The target was a bacterial NADPH-dependent FMN reductase-like domain-containing protein.

Target sequence: MKHILAFAGSNSKDSINKQLAVYASRLIDDVTVTILDLNDFELPIYSKDLEAEQGIPANALSFLDHIKKCDGIILSLAENNGAYTAVFKNIFDWLSRAEQKTFLNKPMLLMAAAPGARGGASVLAMAMDRFPRHQAQIIADFSLPFFETNFSDGKITNKELDDALKNKINLFKNAI

Starting minibinder sequence: GLTKREREEKYGVILSQRFSIARHKGEAAAEVALQQMMDAAGLSPEDQAEARRELDDDSDDNEQ

Modelled complex:
């Protein structure tokens, strides 16, 4: 049975991107799923001086081990100021020092959700460009705009957006 | 016209697809597709102008 790793690029307690990642993971049949929370992987702010003095933190190595053991990744990115959240950028920096081919050629469903009309378009475009350089195999991508209108009770409520995600899920499942 | 909720449902679909096309085919293709999708959805000129304002407004994008 294939194993899916799912997480949000956010440490917000009620992260909308975690809610979307969880929902997307439930749409895949015949898989096991591990949901990660970035709050469980506390890391100091990356610096090359800290790496030289202390090496790679155990929490970064533990996160990388989850990537190594999975067959596919569902990732939903939160956007801050047109870019990644500070917490996601930080863990990504640490992970890339441990393994530059950070995503280990795992198939990825890459998403973003936001309260506004753009649906995290800037962070999603940034990751679509950057992640393949770190050996992400991005099978499909998806943006969920106007989260409060289009998502409630653990599911997408807009039929057209929900159908679009389900099509992306089928592509992702066929690639894992 | 459309209520705020109806706009957010309908514009959300159109803009999500517009940005997907931009990511995969570039901004020129995305602009052509946006106009075609708004016309196909029957959006009034006023609603089309509003949807285009939403493209440039990232004030609500910050992290949840």
């Amino acid at each position: 049975m294939k194993h899916i790793l799912a997480f949000a690029g956010s440490n917000s307690k009620d992260s909308i991107n975690k809610q979307l990642a969880v929902y997307a993971s439930r749409l895949i049949d015949d898989v096991t799923v591990t949901i990660l929370d970035l709050n469980d992987f506390e890391l100091p702010i990356y610096s090359k001086d800290l790496e030289a003095e202390q090496g790679i933190p155990a929490n970064a190595l533990s996160f990388l081990d989850h990537i190594k053991k999975c067959d596919g990744i569902i990732l939903s990115l939160a956007e801050n100021n047109g870019a990644y959240t500070a917490v996601f950028k930080n863990i990504f920096d640490w992970l890339s020092r441990a393994e530059q081919k950070t995503f280990l050629n795992k198939p990825m469903l890459l998403m973003a959700a936001a309260p506004g009309a753009r649906g995290g378009a800037s962070v999603l475009a940034m990751a679509m460009d950057r992640f393949p350089r770190h050996q992400a195999q991005i099978i499909a991508d998806f943006s969920l705009p106007f989260f409060e209108t289009n998502f409630s009770d653990g599911k997408i409520t807009n039929k057209e957006l929900d159908d679009a995600l389900k099509n992306k899920i089928n592509l992702f499942k066929n690639a894992i | 016209g459309l209520t705020k909720r109806e706009r957010e449902e309908k514009y959300g679909v159109i803009l999500s697809q517009r940005f997907s096309i931009a990511r995969h085919k570039g901004e020129a293709a995305a602009e052509v597709a946006l106009q075609q999708m708004m016309d196909a959805a029957g959006l009034s000129p006023e609603d089309q102008a509003e949807a285009r304002r939403e493209l440039d407004d990232d004030s609500d994008d910050n992290e949840q």

All structures, and the effect of every mutation, were inferred from computational predictions rather than measured.

## Variant 1: R23D

With R23D, in the binder's first helix, predicted affinity fell. The arginine had lain against target L124 and A125 and formed a salt bridge with D141. The shorter aspartate touched target M128 instead and put a negative charge beside D141. Trading attraction for repulsion probably explained much of the loss, although the salt bridge from binder D61 to target R118 also disappeared. The starting design remained the parent sequence.

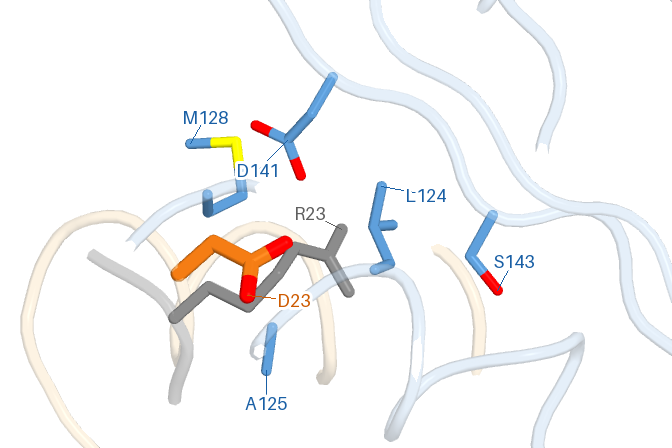
R23D is shown near target L124, A125, M128 and D141, with the old side chain in gray, the new one in orange and the target's residues in blue. Throughout, dashed lines are the polar contacts of just the one model drawn; the description keeps to bonds found in a majority of the models.

## Variant 2: G12A

G12A, also in the first helix, improved the modelled interface. Glycine had only grazed target P145, F146 and L161, whereas the alanine methyl group settled against P145. Alanine also favors a helix more than glycine does, so the gain may have come from both snugger packing and a steadier backbone. The mutation joined the parent sequence.

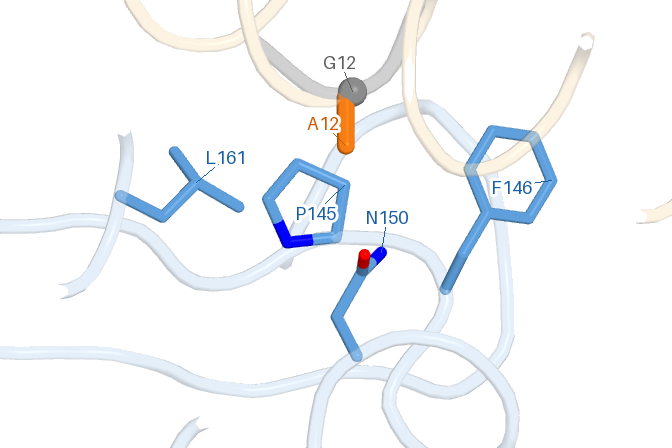
G12A is shown with target P145, F146, N150 and L161.

## Variant 3: D58P

D58P, in the binder's C-terminal loop, left predicted affinity about where it was. The aspartate had sat near the like charge of target E79, while proline made no lasting contact. Binder D60 came to rest against target G116, and binder E63 lost a backbone hydrogen bond to target N80. These shifts may have offset one another, and the proline was not kept.

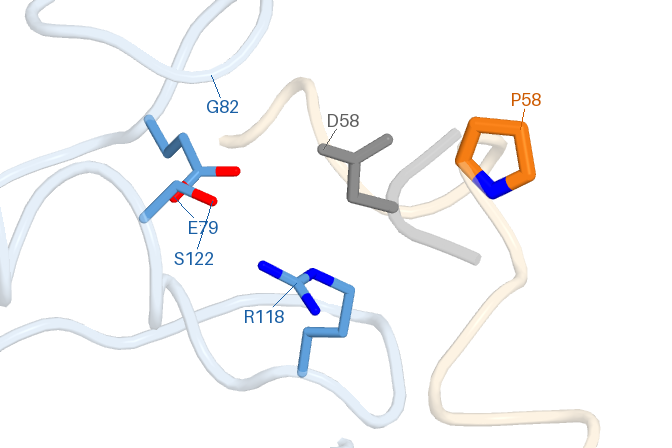
D58P is shown with target E79, G82, R118 and S122.

## Variant 4: D60G

Predicted affinity rose with D60G, in the same loop. The aspartate had merely brushed target P115 and G116, but glycine formed a backbone-to-backbone hydrogen bond with G116, and binder D61 gained packing against target R118. Glycine can adopt backbone angles that are difficult for other residues, which plausibly let the loop fit the target more closely. G60 was carried forward.

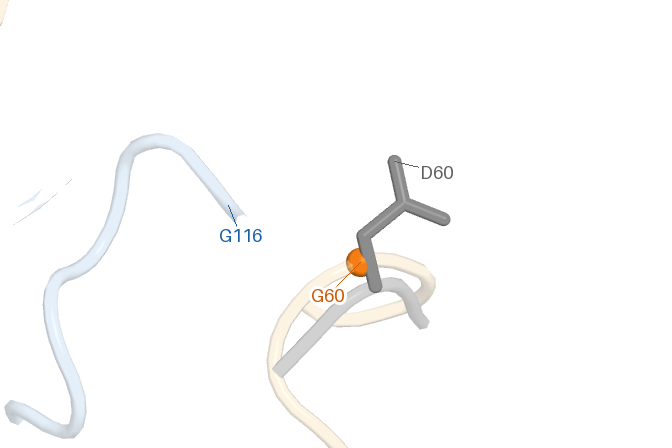
D60G is shown beside target G116.

## Variant 5: V13A, A22K, G60D

The combination of V13A, A22K and G60D was expected to be a much weaker binder. In the first helix, A13 still met target E160 and L161, though with less nonpolar surface than valine, and position 22 had no stable contact before or after. D60 gave up the hydrogen bond to target G116, and binder L55 lost its backbone bond to target R118. Variant 4 suggested that G60D contributed, but the shares of the other mutations could not be separated. None was kept.

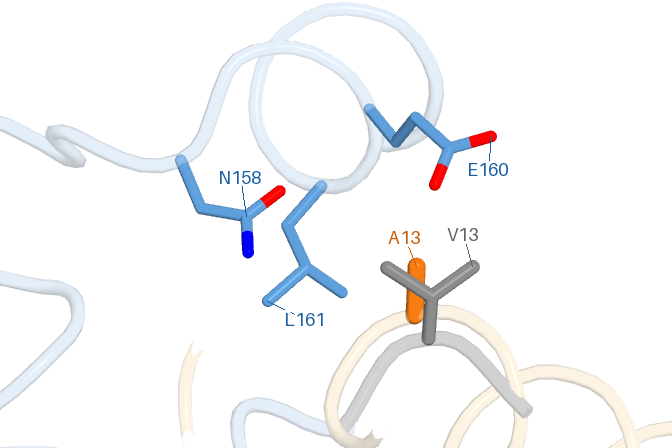
V13A is shown with target N158, E160 and L161.

## Variant 6: Q64L

Q64L, at the binder's C-terminus, made no appreciable difference to the modelled interface. Glutamine and leucine alike only skimmed target S12, so the added hydrophobicity apparently found little to cover. Binder E63 lost its hydrogen bond to target S10 without evident cost. The parent sequence retained Q64.

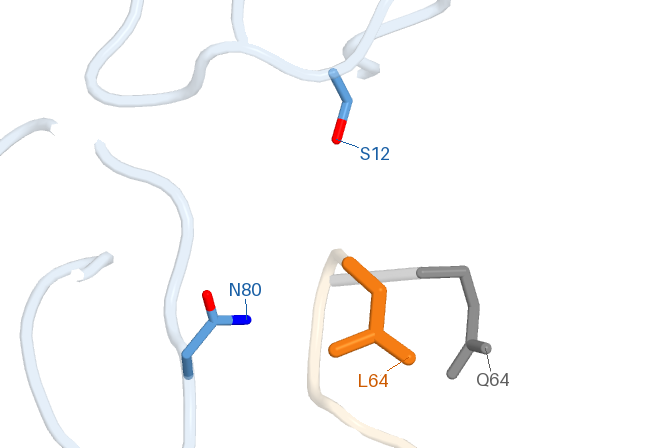
Q64L is shown with target S12 and N80.

## Variant 7: F19L

F19L, in the first helix, was expected to hurt binding. Both side chains rested against target R118 and A121, and binder S16 even gained a hydrogen bond to the backbone of target S143, so the contacts alone did not explain the decline. Perhaps the broad, flat ring covered the arginine and alanine better than a branched leucine could. F19 stayed.

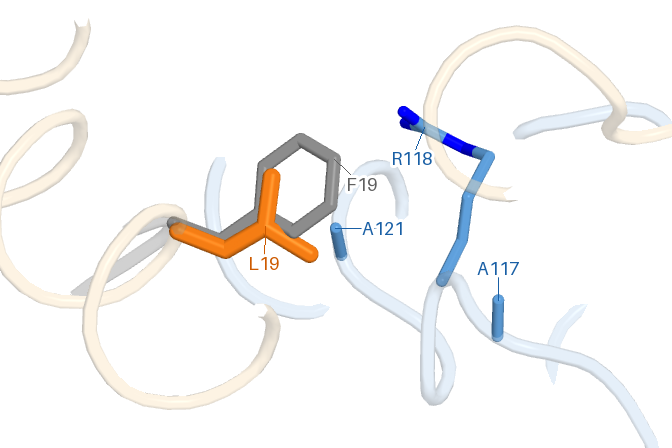
F19L is shown with target A117, R118 and A121.

## Variant 8: N62D

Predicted affinity held steady with N62D, in the C-terminal loop. Asparagine had leaned on target N80 and hydrogen-bonded to both the backbone and side chain of N81. Aspartate preserved the packing and the bond to the backbone, but lost the side-chain bond and brought its charge near target E79. The site seemed to tolerate this, and the parent sequence was unchanged.

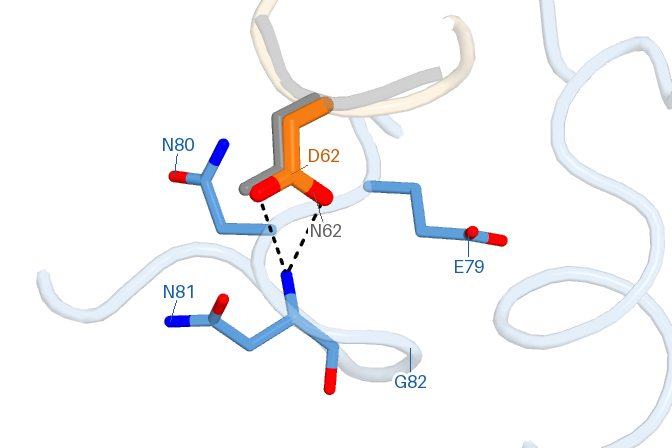
N62D is shown with target E79, N80, N81 and G82.

## Variant 9: N62Y

N62Y was expected to bind about as well as the parent sequence. Tyrosine stayed against target N80 but gave up the hydrogen bonds to N81, and binder E63 lost its bond to target S10. Meanwhile the backbone of binder Q64 found hydrogen bonds to target S15 and I16, suggesting that the tail could compensate by rearranging. The tyrosine was not adopted.

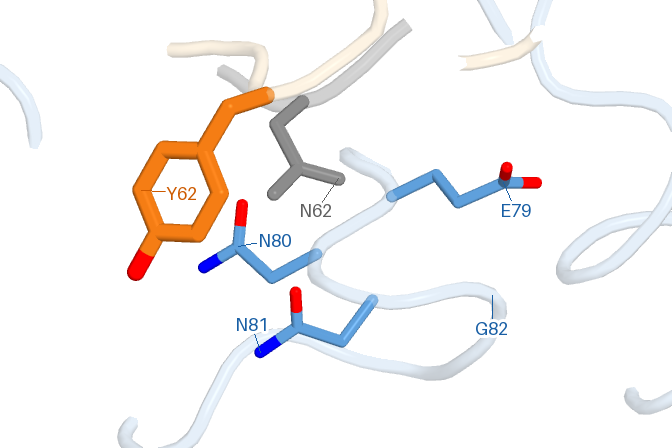
N62Y is shown with target E79, N80, N81 and G82.

## Variant 10: A12G

The modelled interface deteriorated when A12G returned glycine to the first helix. Packing against target P145 gave way to glancing contact with P145, F146 and L161, and a new hydrogen bond from binder S16 to the backbone of target S143 did not make up for it. This mirrored variant 2 and again pointed to the value of the methyl group. A12 was retained.

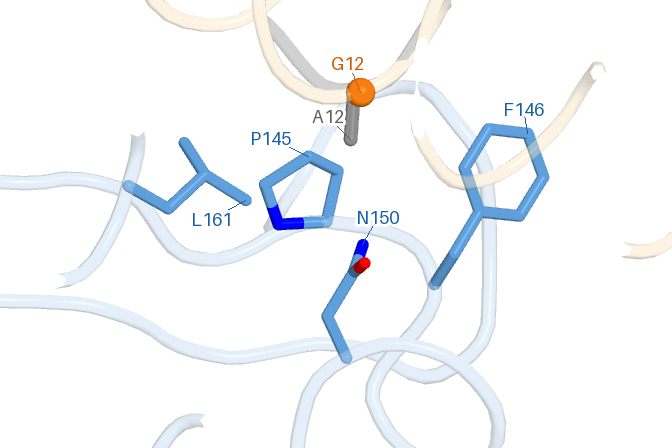
A12G is shown with target P145, F146, N150 and L161.

## Variant 11: L55W

L55W, in the binder's third helix, had little effect on predicted affinity. Tryptophan kept the backbone hydrogen bond to target R118 and added packing against R118 and A121, the surface that binder F19 also used. F19 then exchanged its contact with R118 for one with target L124, while binder R23 lost both L124 and its salt bridge to target D141. The large ring seemed to redistribute contacts without net benefit, and it was left out.

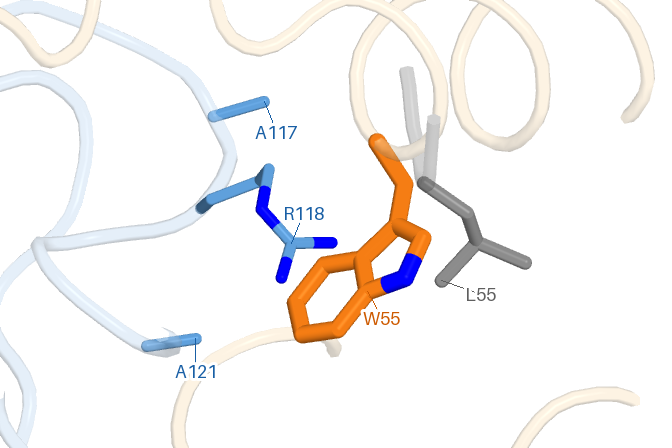
L55W is shown with target A117, R118 and A121.

## Variant 12: E54L

E54L, also in the third helix, was expected to make a stronger binder. Both residues lay against target A117, but leucine offered that methyl group a nonpolar partner, probably avoiding the cost of partly burying a carboxylate. Elsewhere, binder S16 gained its hydrogen bond to the backbone of target S143, and binder D61 lost its packing against target R118. L54 became part of the parent sequence.

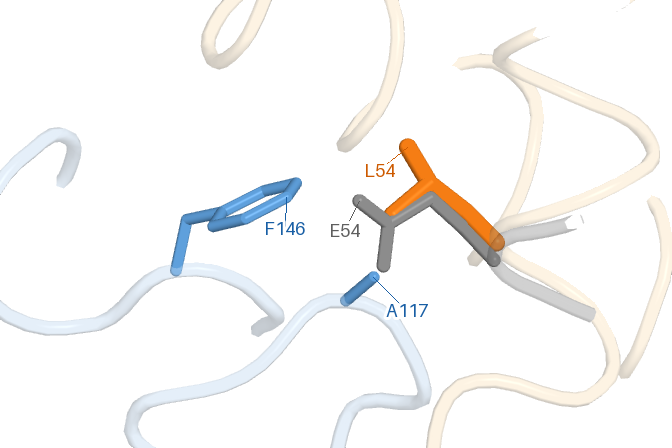
E54L is shown with target A117 and F146.

## Variant 13: E8T, E9I, D56A

Together, E8T, E9I and D56A lowered predicted affinity. In the first helix, T8 still contacted target F146 and T149 but lacked the glutamate's hydrogen bond to T149. I9 preserved the backbone bond to target N158, and position 56, in the third helix, remained at the fringe of target R118. The lost bond and the β-branched side chains in a helix were both plausible costs, but no mutation was tested alone. The set was dropped.

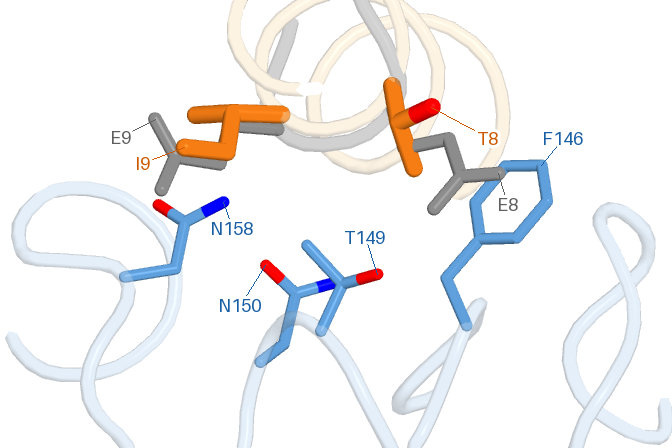
E8T and E9I are shown with target F146, T149, N150 and N158.

## Variant 14: F19L

Made in the parent sequence that now carried L54, F19L again reduced predicted affinity. Leucine still reached target R118 and A121, but this time binder L15 lost contact with target A117 and binder S16 lost its bond to target S143, while contacts along the tail shifted. A decline in both backgrounds strengthened the inference that this patch preferred the aromatic ring. F19 was kept.

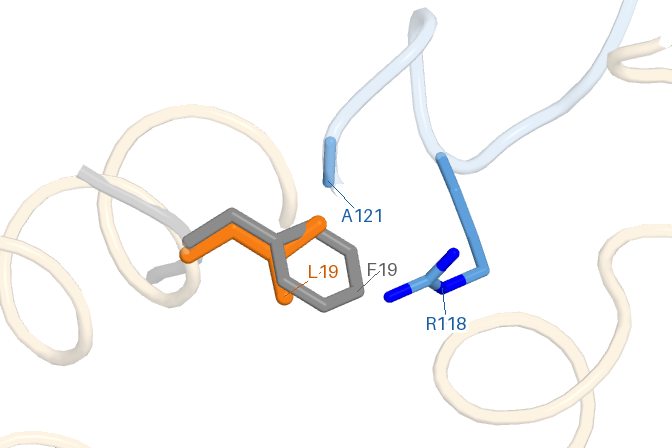
F19L is shown with target R118 and A121.

## Variant 15: E9Q, A12G, N62D

The variant carrying E9Q, A12G and N62D was expected to be a weaker binder. Q9 maintained the backbone hydrogen bond to target N158, and D62 held on to target N80 and the backbone of N81 while losing the side-chain bond. G12 again surrendered the packing against target P145. Because A12G had been unfavorable alone and N62D neutral, glycine was the likeliest cause, though E9Q was never isolated. The parent sequence stood.

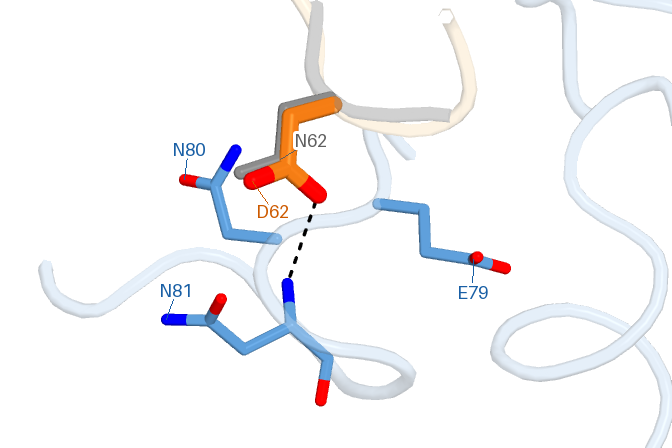
N62D is shown with target E79, N80 and N81.

## Variant 16: L15F, D58P, N62D

With L15F, D58P and N62D, the modelled interface was about as good as before. In the first helix, F15 kept leucine's contact with target A117 and extended to F146. P58 had no persistent partner, and D62 behaved as in variant 8. However, binder L54 left A117, and target R118 lost its hydrogen bond with binder L55 and its salt bridge with binder D61. Gains and losses may have cancelled, and nothing was carried forward.

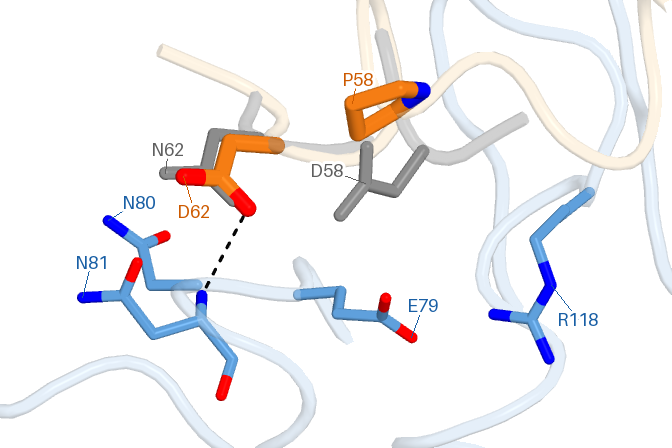
N62D and D58P are shown with target E79, N80, N81 and R118.

## Variant 17: E8I, S16L, N62F

Predicted affinity fell sharply with E8I, S16L and N62F. I8 kept target F146 but lost T149 altogether. L16 added contact with target L161 but could not replace serine's hydrogen bond to the backbone of S143, and F62 forfeited the bonds to target N81. The backbone bonds from binder E9 to target N158 and from binder G60 to target G116 also vanished. Since position 62 had tolerated tyrosine, suspicion fell more on the two helix mutations, though neither was isolated. All three were discarded.

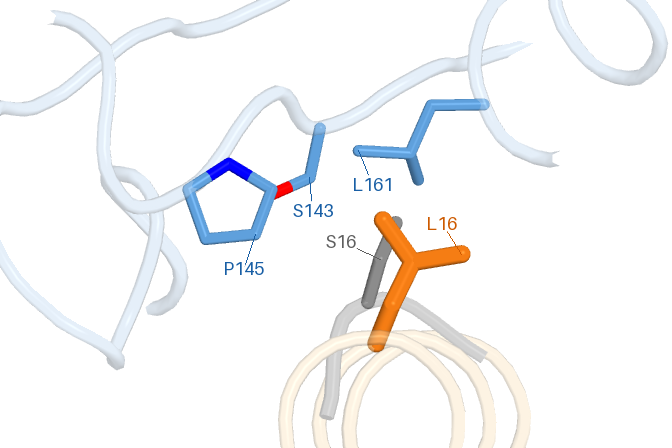
S16L is shown with target S143, P145 and L161.

## Variant 18: D61W

D61W, in the C-terminal loop, made the modelled interface deteriorate. Despite lying near target E79, the aspartate had formed a salt bridge with R118. Tryptophan lay against target N80 and N81 instead, where binder N62 lost contacts, and binder G60 lost its bond to target G116. Binder D58 took over the salt bridge, but that apparently did not repay the disturbance to the loop. D61 remained.

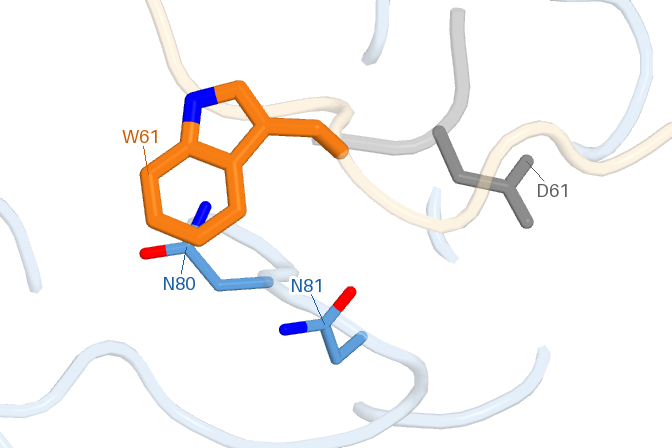
D61W is shown with target N80 and N81, with the old binder laid onto the new pose.

## Variant 19: Q17R, S20E, L55I

Q17R, S20E and L55I were together expected to help binding. In the first helix, S20 had scarcely reached target D141, whereas the longer glutamate formed a salt bridge with K168, albeit close to the like charge of D141. Position 17 had no stable contact as either residue, and I55 preserved the backbone hydrogen bond to target R118. The salt bridge was the most visible change, but no single mutation could be credited. All three were kept.

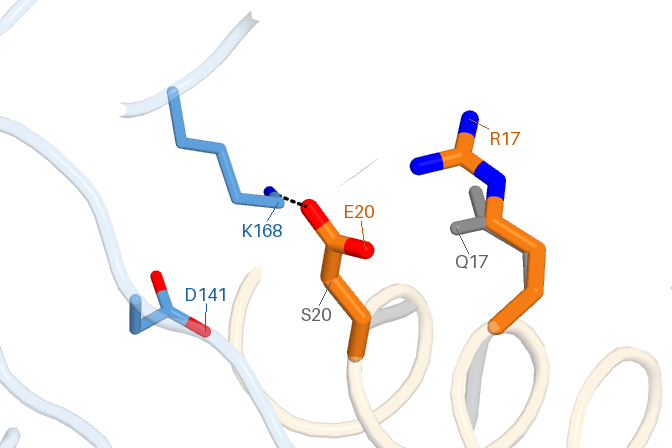
S20E and Q17R are shown with target D141 and K168.

## The best design

Variant 19 ranked highest overall, carrying G12A, Q17R, S20E, E54L, L55I and D60G. Its interface was predicted with confidence, and it was expected to be a much stronger binder than the starting design.

Final sequence: GLTKREREEKYAVILSRRFEIARHKGEAAAEVALQQMMDAAGLSPEDQAEARRLIDDDSGDNEQ

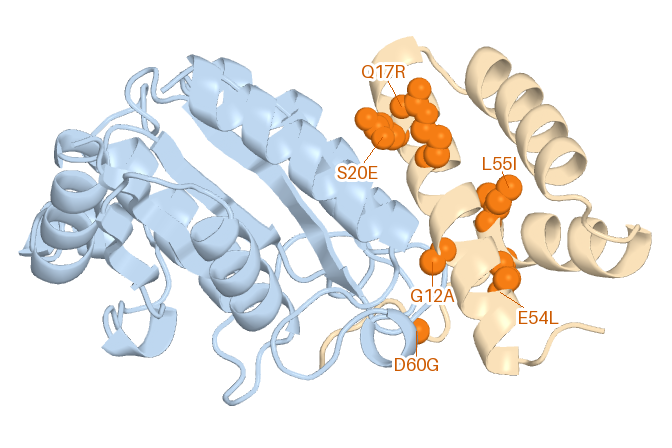
The whole final complex is shown with the target in pale blue, the binder in pale orange and the side chains that differ from the start as orange spheres.

## What the target wanted from a binder

Along the binder's first helix, the predictions favored alanine at 12 against target P145, phenylalanine at 19 over target R118 and A121, and a long, positive side chain at 23 to reach target D141. The best design also had hydrogen-bonding side chains at 8 and 16 for target T149 and S143, valine at 13 against target E160 and L161, and glutamate at 20 for target K168, although these positions were varied only in combination.

In the third helix and tail, the predictions favored nonpolar leucine at 54 against target A117, glycine at 60 for backbone pairing with target G116, and aspartate at 61 for target R118. Binder positions 55, 58, 62 and 64 were more permissive, and extra bulk at 55, 62 or 64 brought no predicted gain.

The choices to avoid, by these predictions, were glycine at 12, leucine at 19, aspartate at 23 or 60, and tryptophan at 61, along with swapping several hydrogen-bonding interface residues for hydrophobic ones at once.